What a Two-Helix Binder Needs on an HMG Protein from Plasmodiidae

Let me begin with one phenylalanine. It sits on a helix of the target, its ring turned toward the binder among leucines, valines and another phenylalanine, and any partner that settles here has to cover it. The target is a high mobility group protein from Plasmodiidae, a relative of proteins best known for binding and bending DNA. The partner is a minibinder of 64 residues, two helices joined by a short loop. The structures and binding effects I describe are all computed; they are plausible, but nobody has measured them.

The target sequence: MYIYYILSSVLYMSSYIFYEFVSKQIDKMATKTQKKVIKKQNKKKKKDPLAPKRALSAYMFYVKDKRLEIIQERPELAKEVAQVGKLIGEAWGQLTPAQKAPYEKKAELDKVRYSKEIEEYRKTKE

The starting design: SERQVRELISVIRDFARLYPQMEYLQVIGDDSDVSLREIRQVLAEIIRYFAEIQRKIREIIASQ

Computed backbone of the complex, before any changes:
């Protein structure tokens, strides 16, 4: 009984979070397509360019470094983005805590950066 | 029960593998050198993987 209730709650919350993520990615893809196509209508509402970028996780810093490294070693993978993503995910999962520490430090610093920037941004929107 | 606990841990592990892929998509989505087709490929894999997790959860719930 108790696990059934927990799983139902997880199903609901995960669906909500996932839907928001997918919707954001679809909007991002639509914006990218418009940049390549000659404009045919009025500009849609843009994101505020002054809005701070979200804080990056340790994994995201690792992805940036590792992707460049993999492509340098195997240039033929530059177009195989999904395959590269799988390789990076596997490599991250095999790292020791000591090997993750530099990326966790970068993520912590970026969290502090975001906190300062979002506080200033909120003041400008009041 | 121990079986129910094992099933819950399995679901948690599946989500722990899903989120790194979501973050990967965000990184490549900001990269100007990555084409829309490549981004669409990664997004499609994320959606497919999430659907499998949802199916697993529903099957566990239905087996109660």
């Amino acid at each position: 009984m108790y696990i059934y209730y927990i799983l139902s709650s997880v199903l609901y919350m995960s669906s909500y979070i996932f839907y928001e993520f997918v919707s954001k990615q679809i909007d991002k893809m639509a914006t990218k397509t418009q940049k390549k196509v000659i404009k045919k209508q009025n500009k849609k509402k843009k994101k505020d360019p002054l809005a701070p970028k979200r804080a990056l996780s340790a994994y995201m810093f690792y992805v940036k470094d590792k992707r460049l490294e993999i492509i340098q070693e195997r240039p033929e993978l530059a177009k195989e983005v999904a395959q590269v993503g799988k390789l990076i995910g596997e490599a991250w999962g095999q790292l020791t805590p000591a090997q993750k520490a530099p990326y966790e430090k970068k993520a912590e610093l970026d969290k502090v950066r975001y906190s300062k920037e979002i506080e200033e941004y909120r003041k400008t929107k009041e | 029960s121990e079986r129910q606990v094992r099933e819950l841990i399995s679901v948690i592990r599946d989500f722990a593998r899903l989120y790194p892929q979501m973050e990967y998509l965000q990184v490549i989505g900001d990269d100007s050198d990555v084409s829309l087709r490549e981004i669409r490929q990664v997004l499609a894999e994320i959606i497919r993987y999430f659907a499998e997790i949802q199916r697993k959860i529903r099957e566990i719930i239905a087996s109660q």

That phenylalanine is the target's F18. In the starting model, the binder's second helix covered it with I46, I47 and F50, and further along, the binder's I57, I60 and I61 lay against the target's L7 and its neighbors. The first helix did a different job. Its Y24 reached a pocket lined by the target's V63, V81 and G85 and hydrogen-bonded to the backbone of V81 and G85, while its M22 and L25 covered the target's F21. Charges worked at the edges: the binder's D30 paired with the target's K28, D31 with R67, and E45 with K86. From here, each variant is compared with the best design so far, which I'll call the working design.

The first variant carried one edit on the second helix, I39->Q. With it, the predicted affinity of the binder for the target rose by a large margin, and the edit was carried forward. I39 had rested on the target's M29 and K32, and Q39 touched both only lightly. So the gain didn't come from a tighter grip at this spot. Perhaps a polar side chain is simply more at ease than a greasy one beside a charged lysine, but the contacts alone don't explain the size of the effect.

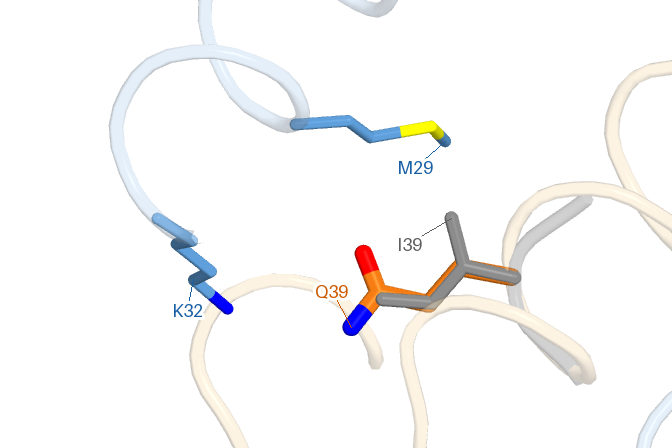
I39->Q on the binder, with the old side chain in gray, the new one in orange, and the target's M29 and K32 in blue. Dashes in these pictures mark polar contacts in a single prediction; the discussion ignores those that don't recur across predictions.

Next came three edits together on the first helix: Y19->R, Q21->G and Q26->E. Binding strength for this variant seemed far lower than for the working design, by prediction, and the edits were dropped. Before, Q21 had hydrogen-bonded to the backbone of the target's G85, and Q26 had touched F21, R54 and M60 and hydrogen-bonded to R54. Y19 had no steady contact with the target. The model couldn't place the new side chains with confidence, so what they did is unknown. Glycine has no side chain to replace Q21's hydrogen bond, which may have contributed, but the three edits can't be separated here.

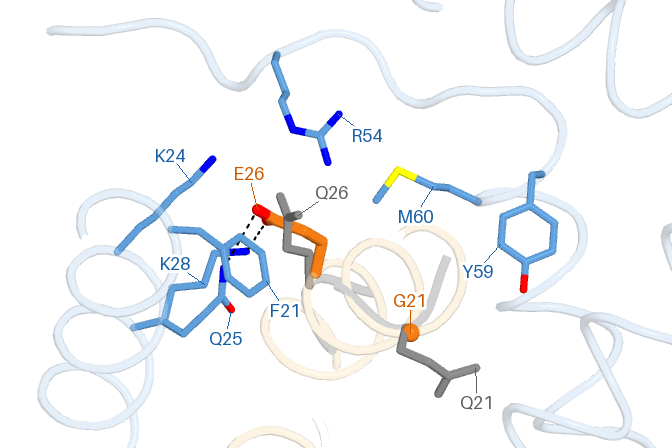
Q26->E and Q21->G on the binder, shown with the target's F21, R54 and M60 among the residues nearby.

At the far end of the chain, the next edit was Q64->M. This variant was predicted to bind the target about as well as the working design, which stayed as it was. Q64 had rested on the target's Y4; M64 touched Y4 and also I3. Methionine is greasier and did find an extra neighbor, yet that bought nothing noticeable, perhaps because a chain end is loosely held.

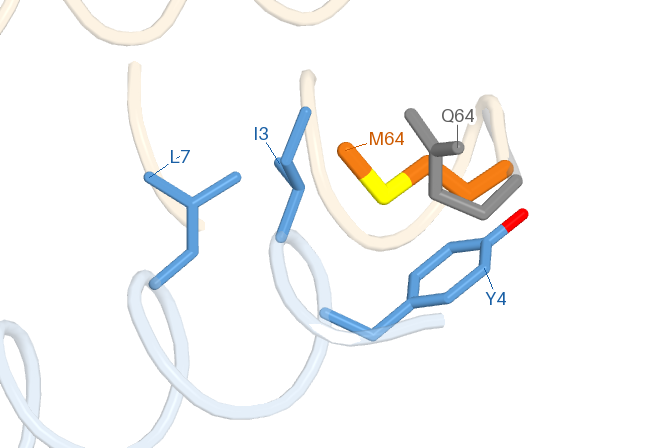
Q64->M on the binder, with the target's I3, Y4 and L7.

Then the pocket residue itself was edited, Y24->M. Set against the working design, this variant underperformed it by a wide margin in the predictions, and the edit was not kept. Y24 had been packed among the target's V63, V81, G85 and I88, with its side chain hydrogen-bonded to the backbone of V81 and G85. Methionine is greasy enough for such company, but it has neither an aromatic ring nor a hydroxyl, and that is the likely trouble. The model gave no trustworthy position for M24.

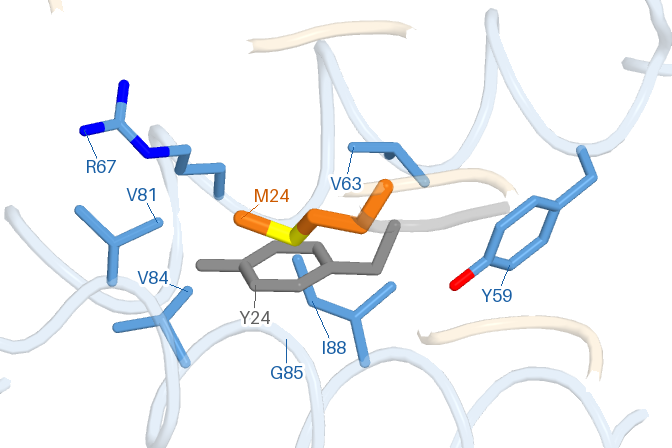
Y24->M on the binder, with the target's V63, V81, G85 and I88 among the residues drawn.

The same position was edited again, this time Y24->L. This variant, too, was predicted to bind the target far worse, and the working design kept its tyrosine. The contacts at stake were the same, and again the new side chain had no reliable placement. Leucine shares methionine's shortcomings: it can fill some greasy space, but it can't offer the ring or the hydrogen bonds.

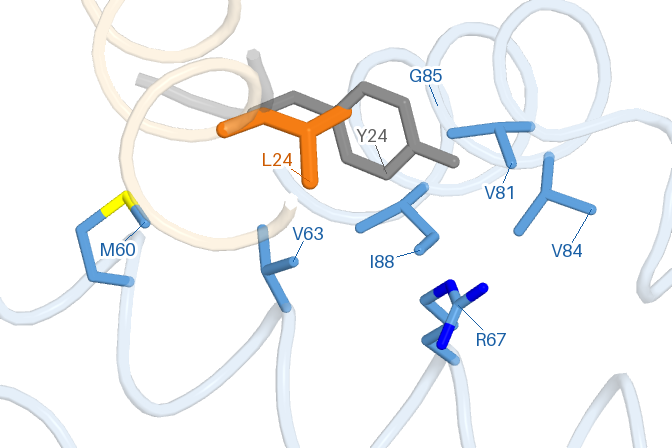
Y24->L on the binder, with the target's V63, V81, G85 and I88 among the residues drawn.

The next variant combined L8->A on the first helix with L43->W and I57->K on the second. What happened to predicted binding was that it went down, and by a lot, so none of the three was kept. A8 touched the target's L7 where L8 had touched I3. W43 spread over F21, V22 and Q25, where L43 had rested on M29. K57 kept L11 but lost L7. Elsewhere, Y24 lost its hydrogen bond to G85, and D31 lost its salt bridge with R67. A charged lysine among leucines is a plausible cost, though no single edit can be blamed.

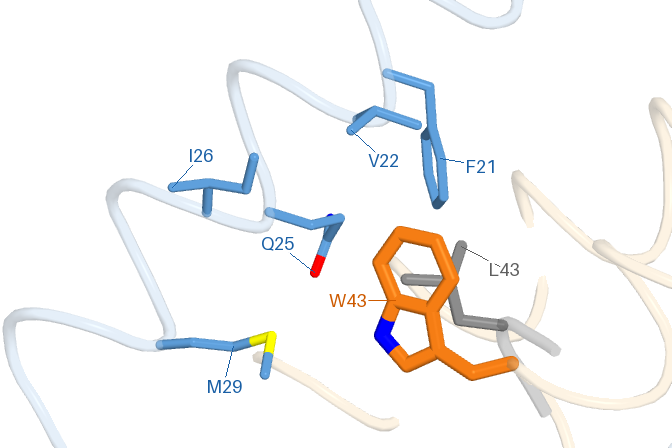
L43->W on the binder, with the target's F21, V22, Q25, I26 and M29.

Back at the chain end, the edit was Q64->A. With it, predicted affinity stayed about where it was, and the working design didn't change. Alanine is too short to do what Q64 did, and its contact with the target's Y4 disappeared. That the loss went unnoticed suggests this contact contributes little.

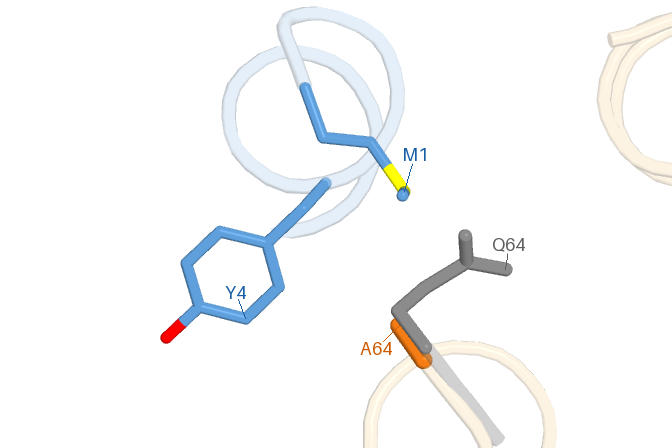
Q64->A on the binder, with the target's M1 and Y4.

Three edits on the first helix followed: Q21->F, M22->L and Q26->N. Binding strength for this variant seemed far lower than for the working design, again by prediction, and the edits were dropped. Q21 had hydrogen-bonded to the backbone of the target's G85, M22 had covered F18 and F21, and Q26 had met F21, R54 and M60. None of the replacements could be placed with confidence. Phenylalanine can't make the hydrogen bond that Q21's side chain made, which may be part of the story, but the edits came as a set.

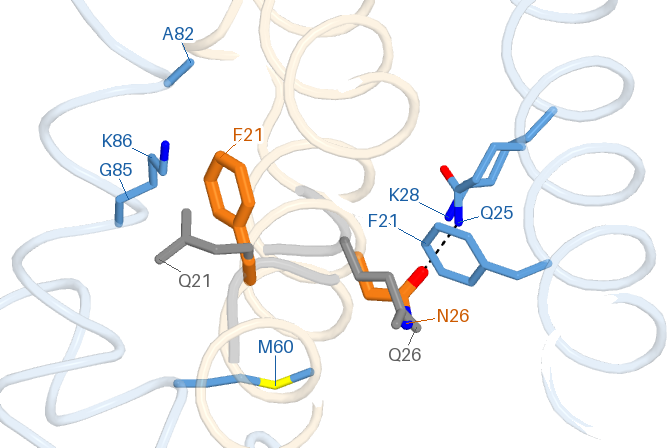
Q26->N and Q21->F on the binder, with the target's F21, M60 and G85 among the residues drawn.

The next set spanned both helices: P20->R, I28->L and L36->S. This variant was predicted to bind the target more avidly than the working design, a plain gain, and all three edits were carried forward. P20 had touched the target's Y59; R20 touched Y59 and W92 as well. I28 had only grazed R67 and V81, while L28 rested firmly on both. S36 went the other way, barely meeting M29, K32 and T33, where L36 had been in good contact. The longer reach of arginine probably helped, but this set alone doesn't say which edit mattered.

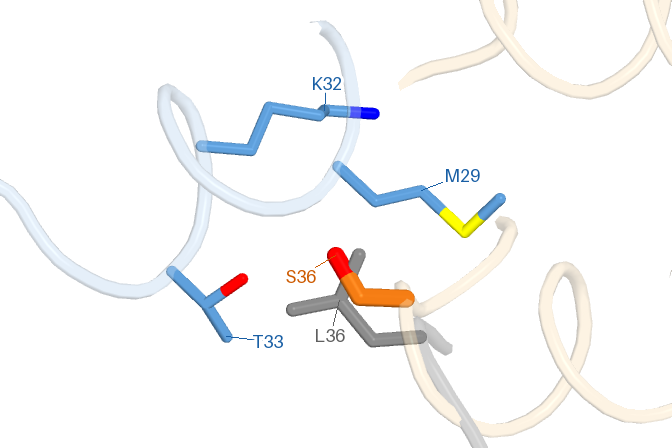
L36->S on the binder, with the target's M29, K32 and T33.

Two of those positions then went back to their earlier residues, R20->P and L28->I, together with a new edit, F50->H. Against the working design, this variant was predicted to underperform, and it was set aside. P20 lost the target's W92, and I28 only grazed R67 and V81. H50 kept F18 and hydrogen-bonded to S14, but no longer rested on S15. The shorter reach of proline may have been one cost, with the histidine's share still open at this point.

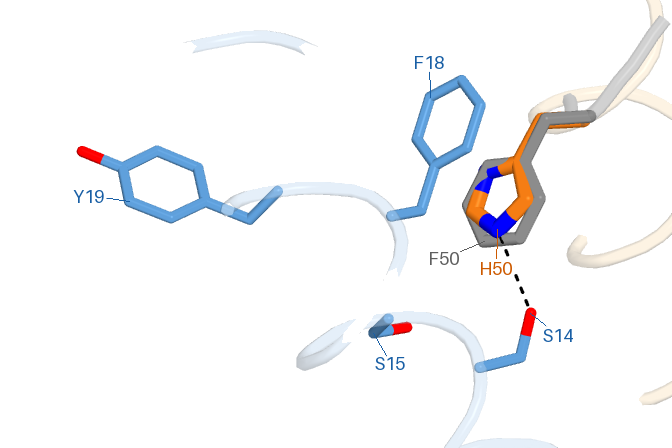
F50->H on the binder, with the target's S14, S15, F18 and Y19.

Next, the serine was returned to leucine, S36->L. By prediction, this variant bound the target about as well as the working design, which was left alone. L36 regained good contact with the target's M29 and K32, while E45 lost its salt bridge with K86. Greasy contact seems to be worth little at this position. It also follows that L36->S was probably not the main source of the earlier gain, which points to R20, L28 or both.

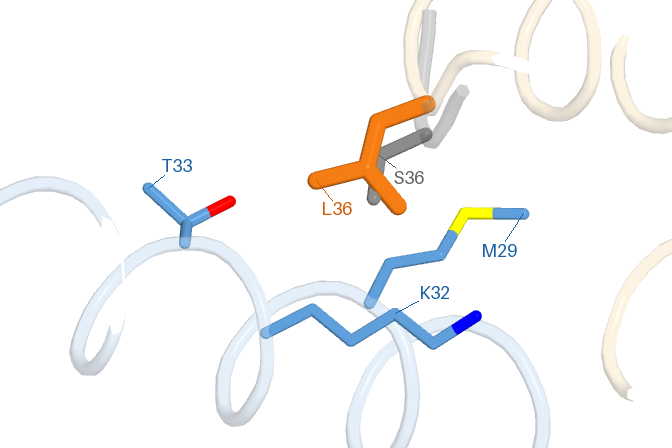
S36->L on the binder, with the target's M29, K32 and T33.

Three edits on the second helix came together: V42->F, L43->A and I61->D. What happened to predicted binding was that it went down, and the working design stood. F42 still covered the target's V81 and A82. A43 lost the contact L43 had made with M29, and D61 merely brushed Y4 where I61 had rested on L7. An acid is a poor substitute for a greasy side chain beside a leucine, which may account for some of the loss. How much belongs to each edit is unresolved.

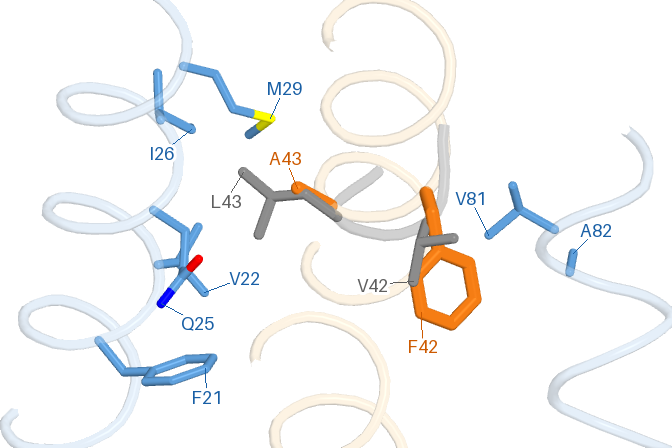
V42->F and L43->A on the binder, with the target's M29, V81 and A82 among the residues drawn.

Then F50->H was made alone. With it, predicted affinity stayed about where it was, and the working design kept its phenylalanine. The contacts were those seen before: F18 retained, S15 given up, and a hydrogen bond to the target's S14 gained. Histidine is both aromatic and polar, so it may suit a spot with a phenylalanine on one side and serines on the other. This also suggests that the earlier drop, when three edits came together, lay mostly with R20->P, L28->I or the pair.

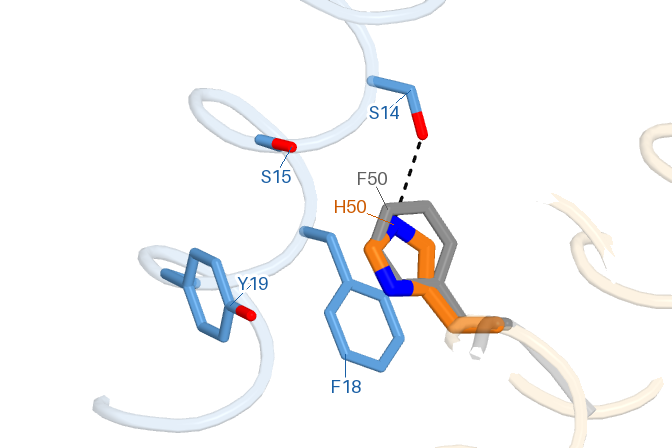
F50->H on the binder, with the target's S14, S15, F18 and Y19.

Q26->E was also made alone. Binding strength for this variant seemed level with that of the working design, by prediction, so nothing was changed. Q26 had rested on the target's F21 and M60. E26 kept both and added salt bridges with K28 and R54. The charges match well, but freeing them from water has a price, and the two may roughly cancel. Since this edit did no harm here, the heavy loss in the earlier set more likely came from Y19->R, Q21->G or both.

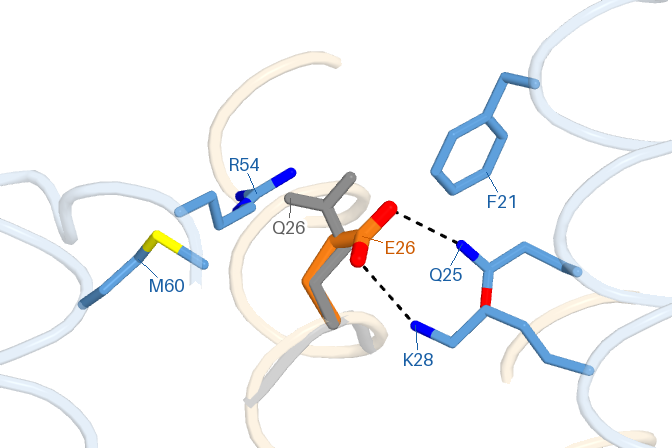
Q26->E on the binder, with the target's F21, Q25, K28, R54 and M60.

On the same helix, the next edit was L25->Y. This variant was predicted to bind the target less avidly than the working design, and it was not kept. L25 had covered the target's F21 and Q25; Y25 held on to Q25 but lost F21. Tyrosine is bulkier than leucine and may not fit as neatly against that ring. E45's salt bridge with K86 went too, though the same loss had accompanied S36->L without visible harm.

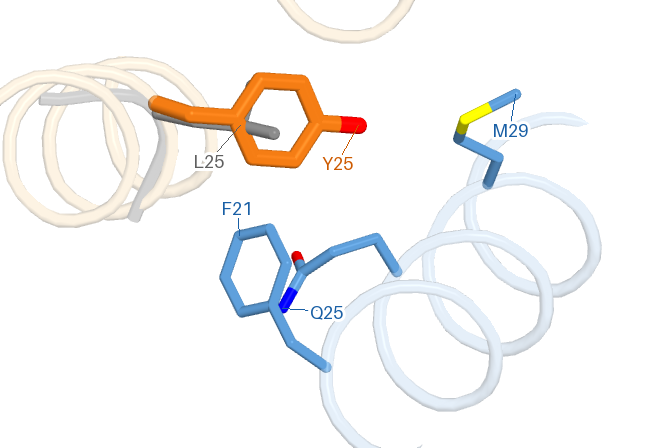
L25->Y on the binder, with the target's F21, Q25 and M29.

Y49->F, on the second helix, removed just one hydroxyl. Against the working design, this variant was predicted to match it, and the working design stayed as it was. Neither Y49 nor F49 made steady contact with the target, so the hydroxyl had no role there to lose.

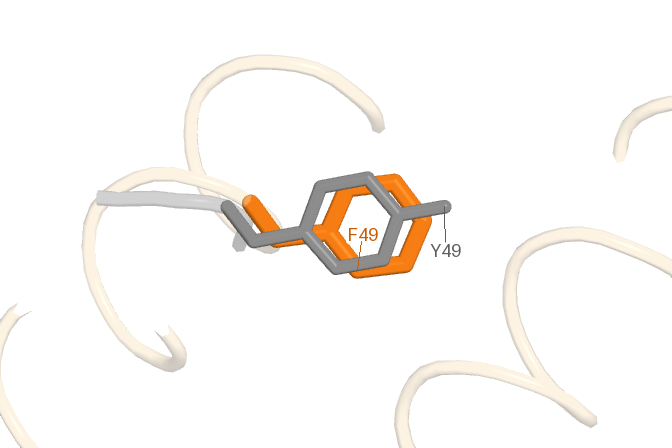
Y49->F on the binder, where no target residue lies close enough to be drawn.

The next variant joined Y24->Q, L28->F and E45->R. By prediction, it bound the target far worse, and its edits were rejected. Y24 had filled its pocket, L28 had rested on the target's R67 and V81, and E45 had paired with K86. The new side chains had no dependable placement. Glutamine can hydrogen-bond but brings no ring, and arginine puts a positive charge where a lysine waits, so more than one edit could be at fault.

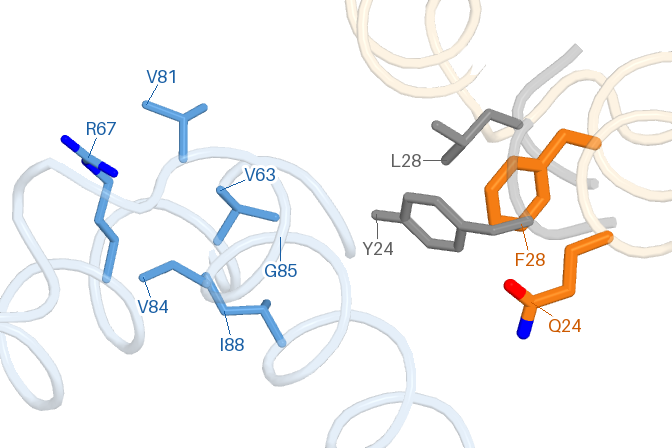
Y24->Q and L28->F on the binder, with the target's V63, R67, V81, G85 and I88 among the residues drawn.

No later variant displaced the working design that carried I39->Q, P20->R, I28->L and L36->S. It is the overall best, predicted to bind far better than the starting design.

The final design: SERQVRELISVIRDFARLYRQMEYLQVLGDDSDVSSREQRQVLAEIIRYFAEIQRKIREIIASQ

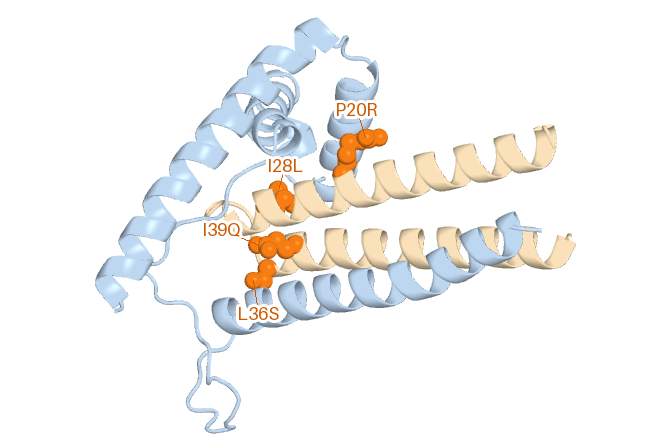
The whole final complex, with the target in pale blue, the binder in pale orange, and the side chains that differ from the start as orange spheres.

So what does this target want from a binder, as far as the predictions go? Above all, they favor a tyrosine at position 24, in the pocket formed by the target's V63, V81, G85 and I88. Methionine and leucine each failed there alone, and glutamine failed in company, so the ring and the hydroxyl both appear to matter. Next to it, they favor leucine over tyrosine at 25, against the target's F21. Position 21 is best left as glutamine, with the caution that glycine and phenylalanine were only tried there alongside other edits.

At the rim, the predictions favor arginine at 20, near the target's Y59 and W92, and leucine at 28, against R67 and V81, though the two were never separated. Glutamine at 39 has the clearest support of any change, even though its contacts with M29 and K32 are light. That is a useful warning: more contact is not always better.

Along the second helix, greasy side chains at 46, 47, 57, 60 and 61 cover the target's F18 and the leucines beyond it. Charge at 57 or 61 is best avoided, although lysine and aspartate were tested there only within losing sets. Position 50 accepts phenylalanine or histidine. Positions 26, 36, 49 and 64 tolerated the single edits made to them, which leaves them freer for other needs. Finally, this face of the target carries many lysines and arginines, so acids such as D30, D31 and E45 make sensible neighbors, while added positive charge near K86 is a risk.